The starting design is a 63-residue helical minibinder directed at a response regulator from Pontibacter, of which the sequence used here may be a single domain. No experiment supports the structures or the binding outcomes that follow; all of them are computed.

Target sequence: MKKKILLIDDDSTYIYILKQLLKKHDEVGEIVTAESGSEALGILKSDFEMCQMPVVIISDIEMPVMNGILFLRELESLKLVDHRITKIVLNSNNSRYDDMDWSVESPDIVYFQKPLNFKKILLILSDQH

Starting design: PTPEEIVQAGINLIRYVEAGAPPEKARAYVRFLERALERLKADPRRLGQLMAAIDVVKRILAN

Here is the predicted structure of the unmutated complex.
């Protein structure tokens, strides 16, 4: 089964390029995009009800109104994500996040500095036992 | 060229190689864009965009 990916980022240029990069991976199926945390929450609430949750969520941190940290906290509060099924990746241009302890927010958070590349995406898509 | 024009050139190169560009011609454009990264050092957003675009092109050319 090909993997459904949700991309959350207000940078439409980066989203376009990242989609092209993701399409180079045979494991990738449907790619859904959102420009904000609130749009992403709407998508995820619908996906949860339809049993169509993504297996990977890749989110920017610095977004207007609802940033990636607030988005993550809202996901946890609403219990929309089963971390055994869905991997959450935070992706940012701002190096201040490089040294943060993301395990405080959730034990299964993965963080990468932008940009993602082919190799980092392979790591993200890995189903290691 | 502006940072935005440099990034657009990266996007155009993705389209070019997807359309079956001659590999050596595409690699010459990659080298040009890699040099252009220096012009984006103060613009992390565009730097990231161009680096990602170059990586896409390299993946297509590696196949």
């Amino acid at each position: 089964m090909k993997k459904k990916i949700l991309l959350i980022d207000d940078d439409s240029t980066y989203i376009y390029i990242l989609k092209q990069l993701l399409k180079k991976h045979d494991e990738v199926g449907e790619i859904v995009t959102a420009e904000s945390g609130s749009e992403a929450l709407g998508i995820l609430k619908s996906d949860f009800e339809m049993c169509q949750m993504p297996v990977v969520i890749i989110s920017d941190i610095e977004m207007p109104v609802m940033n990636g940290i607030l988005f993550l906290r809202e996901l946890e509060s609403l219990k929309l994500v089963d971390h055994r099924i869905t991997k959450i990746v935070l992706n940012s241009n701002n190096s201040r996040y490089d040294d943060m302890d993301w395990s405080v927010e959730s034990p299964d958070i993965v963080y990468f500095q932008k940009p993602l590349n082919f190799k980092k995406i392979l790591l993200i898509l890995s189903d290691q036992h | 060229p502006t940072p935005e024009e440099i990034v657009q050139a990266g996007i155009n190169l993705i389209r070019y190689v997807e359309a079956g560009a001659p590999p050596e011609k595409a690699r010459a454009y990659v080298r040009f864009l890699e040099r252009a990264l220096e012009r984006l050092k103060a613009d992390p957003r565009r730097l990231g965009q161009l680096m990602a675009a170059i990586d896409v092109v390299k993946r297509i050319l590696a196949n």

The binder meets the target mainly through helix 3. At one end of that helix, R45 forms a salt bridge with target D11, while Q49 hydrogen-bonds to the same aspartate and rests against target T13 and Y14. Further along, binder M51 lies against target P115, A53 against I17, and V56 against Q20 and L21. Binder D55 sits beside target N117 and hydrogen-bonds to the backbone of F118. Binder R59 and I60 both reach target K24, and R59 also contacts F118. From helix 1, I11 leans on target Y16 and I17. This design is the initial reference. Each candidate is made from the current reference and compared with it, and replaces it if predicted to be better.

N12D+E18Q is predicted to be advantageous. Both positions lie in helix 1, and position 12 has no lasting contact with the target as either residue. Binder E18 only grazes target Q20, whereas Q18 hydrogen-bonds to it, and binder I14 now meets target I17. An amide can both donate and accept hydrogen bonds, which may make it a better partner for glutamine, although the two mutations are not tested apart. Both are carried into the new reference.

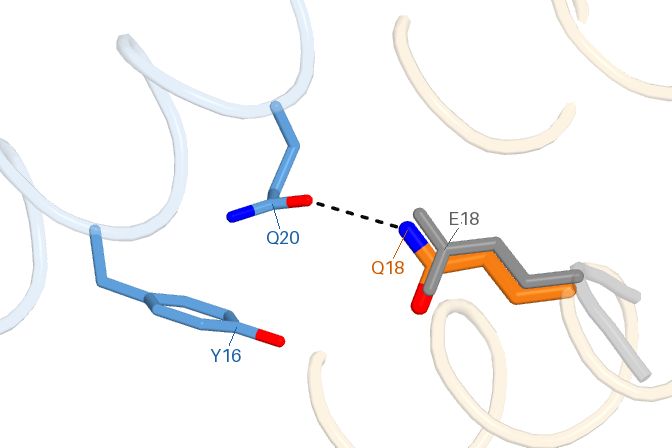
E18Q near target Y16 and Q20, with the old side chain in gray, the new one in orange and target residues in blue. These views use one predicted model apiece and draw its polar contacts as dashes; some don't hold up in repeat predictions, and the text doesn't count them.

With P44Q+A52R+D55N, all in helix 3, predicted affinity decreases sharply, and the binder can no longer be placed reliably on the target. In the reference, P44 just reaches target N93, and A52 sits loosely near target Y14, I17, P115 and L116. Arginine would bring a long, charged side chain into those largely nonpolar surroundings, while D55N removes the charge from the group that accepts a hydrogen bond from the target F118 backbone. Either is a plausible cause, and the mutations are all discarded.

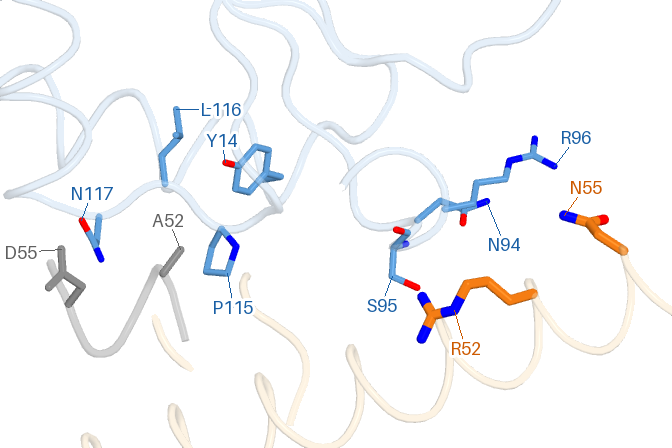
D55N and A52R laid onto the reference pose, near target Y14, P115, L116, N117 and the stretch from N94 to R96.

R15K+Q49R+R59H is expected to be a weaker binder. Position 15, in helix 1, makes only slight contact with target Y16 before and after, and H59 keeps the contacts of R59 with target K24 and F118. R49 exchanges the hydrogen bond to target D11 for a salt bridge and stays against T13, while binder P44 settles against target N93. These contacts do not explain the decline, but they show that a new salt bridge does not guarantee a better prediction. The reference stands.

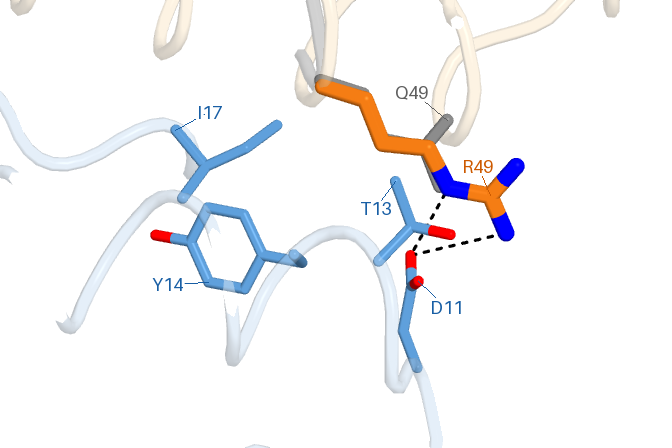
Q49R beside target D11, T13, Y14 and I17.

A52L on its own brings a large increase in predicted affinity. Where alanine only brushes its neighbours, leucine extends from the middle of helix 3 to nestle among target Y14, I17, L18 and L21. Binder Q49 also regains a contact with target Y14 that had lapsed in the reference, while binder I14 loses its contact with I17. The likely explanation is that leucine fills a hydrophobic hollow too deep for a methyl group, a setting that would also suit arginine poorly. This candidate becomes the reference.

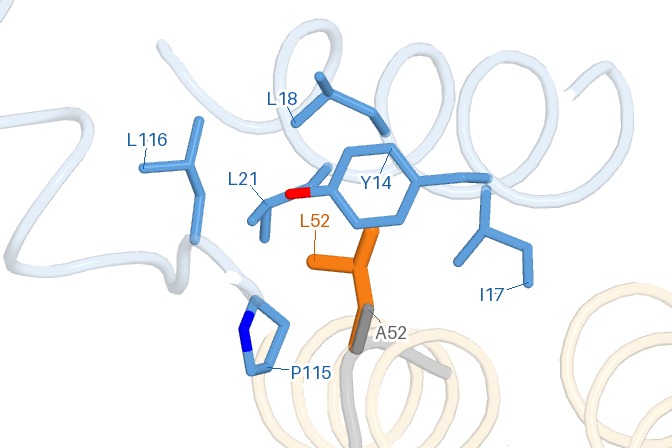
A52L among target Y14, I17, L18, L21, P115 and L116.

The loop mutation A42G is predicted to be tolerated, with essentially no change. Neither alanine nor glycine makes steady contact with the target, and any extra flexibility ahead of helix 3 seems to matter little. It is not retained.

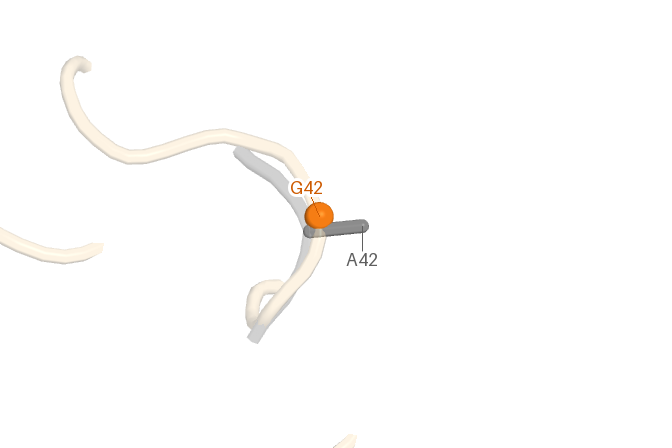
A42G, with no target residue close enough to be drawn.

Q49L is predicted to be severely damaging. Leucine still lies against target T13 and Y14 and even reaches I17, but it cannot hydrogen-bond to D11. Other contacts go too: the close packing of binder R45 against target D11, that of M51 against target P115, and a hydrogen bond that R15 makes to target Y16 in the current reference. A nonpolar group beside the carboxylate probably leaves it poorly satisfied and unsettles the wider interface. Q49 stays.

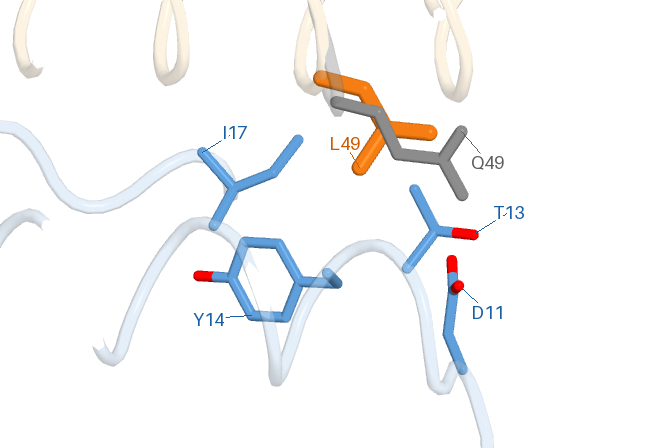
Q49L next to target D11, T13, Y14 and I17.

R15K leaves predicted affinity about where it was. The hydrogen bond from binder R15 to target Y16 gives way to a glancing contact, so that bond appears to contribute little, at least when the positive charge is preserved. The result also makes R15K a less likely cause of the decline with R15K+Q49R+R59H. The reference keeps its arginine.

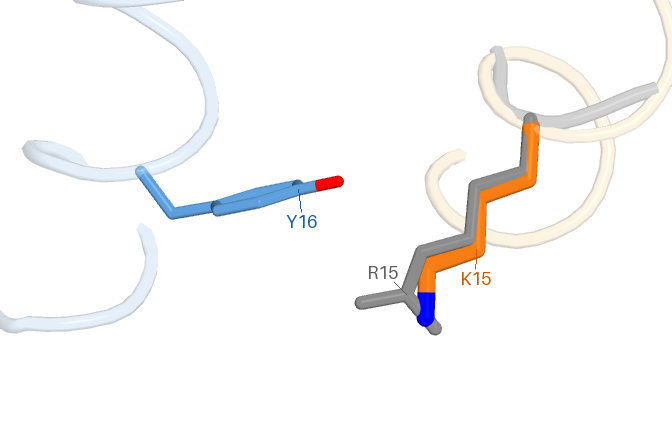
R15K beside target Y16.

I11L+R15Y+Q18V is expected to be a much weaker binder, and it yields no dependable model of the complex. The mutations reshape the face of helix 1 that meets the target, where I11 rests on target Y16 and I17, R15 hydrogen-bonds to target Y16, and Q18 to target Q20. Valine cannot make the bond to Q20, tyrosine sets a rigid ring in place of a flexible chain, and leucine branches differently from isoleucine. Their separate effects are unknown, and none is kept.

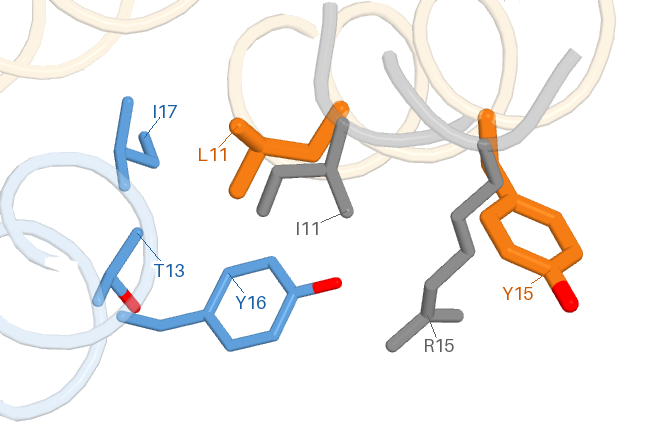
I11L and R15Y superimposed on the reference pose, near target T13, Y16 and I17.

For I11W+R59W, predicted affinity falls steeply, again with no trustworthy placement of the binder. Large indole rings replace I11, which lies against target Y16 and I17, and R59, which in this reference lies against target F118. Crowding at either site could keep the helices from seating, so hydrophobic bulk may help only where there is room for it. The reference is unchanged.

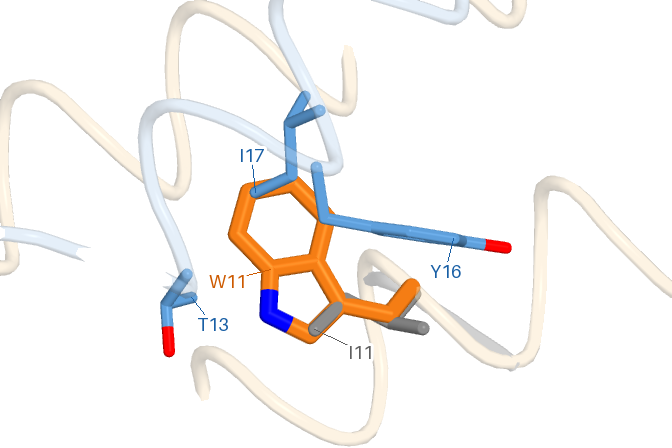
I11W laid onto the reference pose, beside target T13, Y16 and I17.

The pairing R15K+A42G is predicted to be tolerated, without gain. As in the single mutants, K15 gives up the hydrogen bond to target Y16 and G42 stays clear of the target. Two neutral mutations remain neutral together, and neither is adopted.

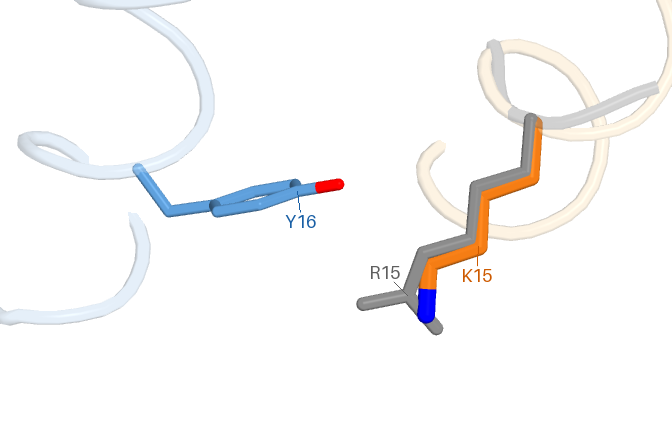
R15K, from the double mutant, next to target Y16.

R15K+Y16W+R46H is expected to bind about as well as the reference. The tyrosine mutated here is the binder's own Y16, in helix 1, and neither it nor R46 in helix 3 engages the target steadily before or after. K15 again only skims target Y16, and binder R45 loses its close packing against target D11. Positions outside the interface seem able to absorb sizeable changes, but the candidate offers no reason to replace the reference.

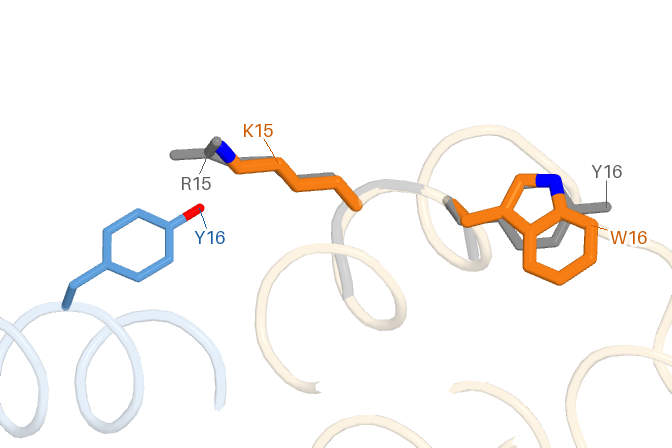
Binder mutations R15K and Y16W, shown with target Y16.

Predicted affinity increases with Y29Q+F32Y+R59Q. Positions 29 and 32 lie in helix 2 and make no persistent contact with the target in either design. Near the end of helix 3, R59 contacts only target F118, whereas Q59 contacts both F118 and K24. Removing a positive charge beside that lysine may relieve repulsion, although an indirect effect of the helix 2 mutations on the fold cannot be excluded. All three enter the reference.

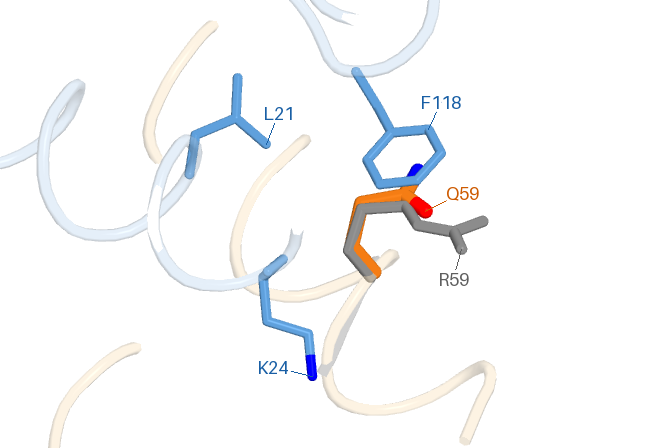
R59Q near target L21, K24 and F118.

Q49Y is predicted to be damaging. Tyrosine preserves the hydrogen bond to target D11 and the contacts with T13 and Y14, and it also presses against D11, so the contacts alone do not account for the loss. Taken with the leucine and arginine variants, the result suggests that this site prefers a polar side chain of modest size. Glutamine is retained.

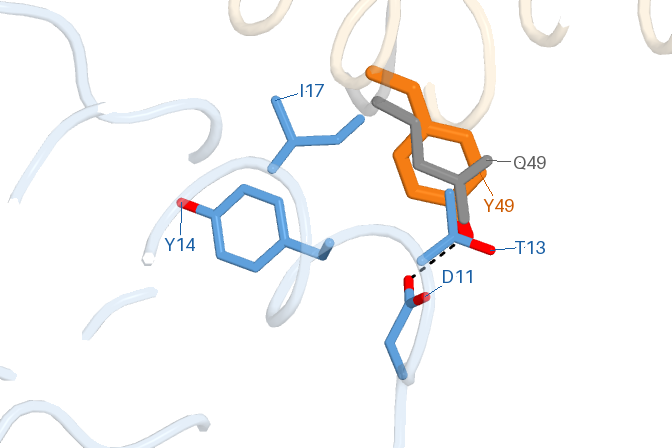
Q49Y beside target D11, T13, Y14 and I17.

R15Y+Q49Y+I60R is expected to be a far weaker binder, and its position on the target is left uncertain. Besides repeating the unfavorable Q49Y, it replaces R15, the partner of target Y16, and puts a positive charge where I60 lies against target K24. Repulsion from that lysine is plausible. R15Y also appeared in an earlier candidate that could not be placed, but it is never tested alone. None of these mutations goes forward.

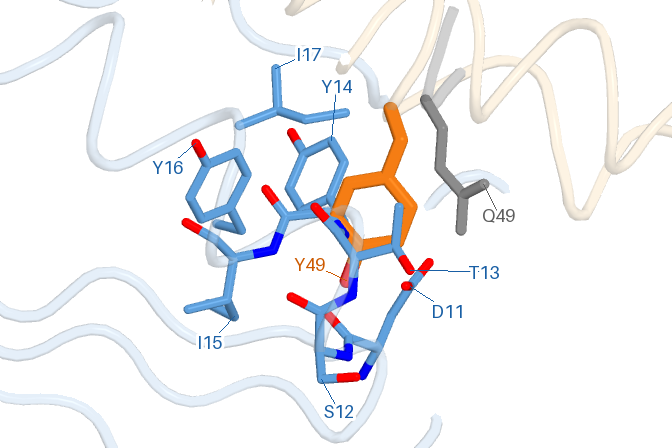
Q49Y superimposed on the reference pose, alongside target residues D11 to I17.

Q59I+N63Q is predicted to be tolerated, with little net change. I59 keeps the contacts with target K24 and F118, the terminal Q63 forms a hydrogen bond to K24 where N63 scarcely reached it, and binder I11 recovers a contact with target Y16. The added contacts bring no evident benefit, and position 59 appears to accept a nonpolar residue as well as an amide. The reference stays as it is.

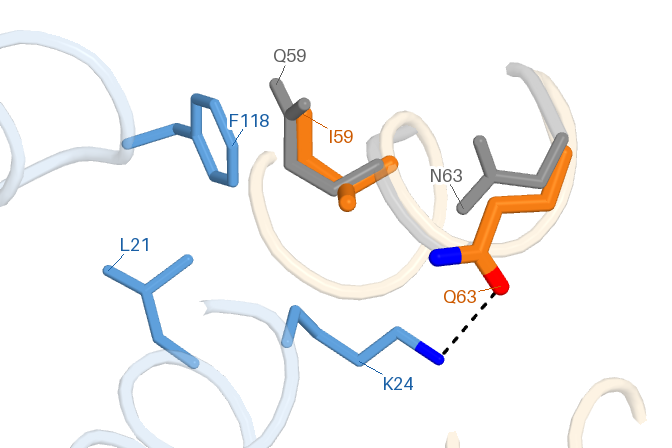
Q59I and N63Q near target L21, K24 and F118.

With R45Q, predicted affinity holds steady. Glutamine remains against target D11 and replaces the salt bridge with a hydrogen bond, which suggests that a neutral polar partner suffices at this end of helix 3. R45 is kept.

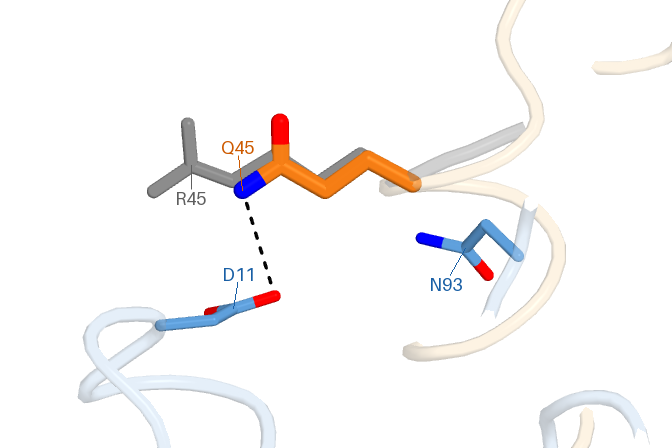
R45Q beside target D11 and N93.

The best design overall is therefore the reference carrying N12D+E18Q+Y29Q+F32Y+A52L+R59Q. It is expected to be a much stronger binder than the starting design, and its interface is modelled with confidence.

Final design: PTPEEIVQAGIDLIRYVQAGAPPEKARAQVRYLERALERLKADPRRLGQLMLAIDVVKQILAN

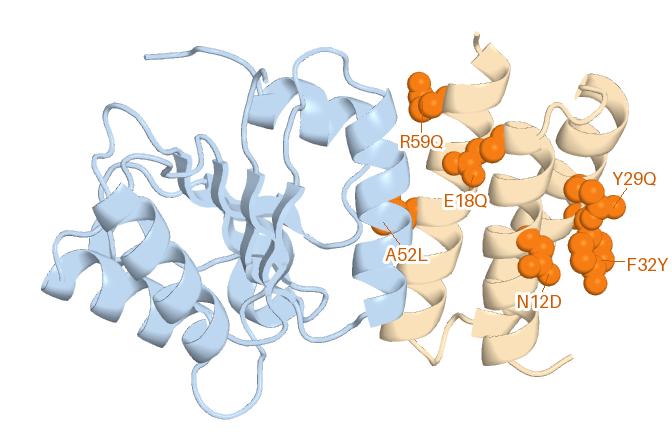
The whole final complex, with the target in pale blue, the binder in pale orange and the side chains that differ from the start as orange spheres.

For this target, the predictions favor a helix that places leucine at position 52, among target Y14, I17, L18 and L21, flanked by the nonpolar M51, A53, V56 and I60. They favor polar partners for target D11: glutamine at position 49, and arginine or glutamine at 45. D55 holds the target F118 backbone in the best design, though its contribution is not isolated. Beside target K24 and F118, an uncharged, medium-sized residue such as glutamine or isoleucine suits position 59. On helix 1, the favored pattern is isoleucine at 11 against target I17, arginine or lysine at 15 near target Y16, and glutamine at 18 for target Q20. The clearest things to avoid are leucine and tyrosine at position 49. Evidence from combined mutations also argues, less firmly, against arginine at 49, 52 or 60, tryptophan at 11 or 59, and tyrosine at 15.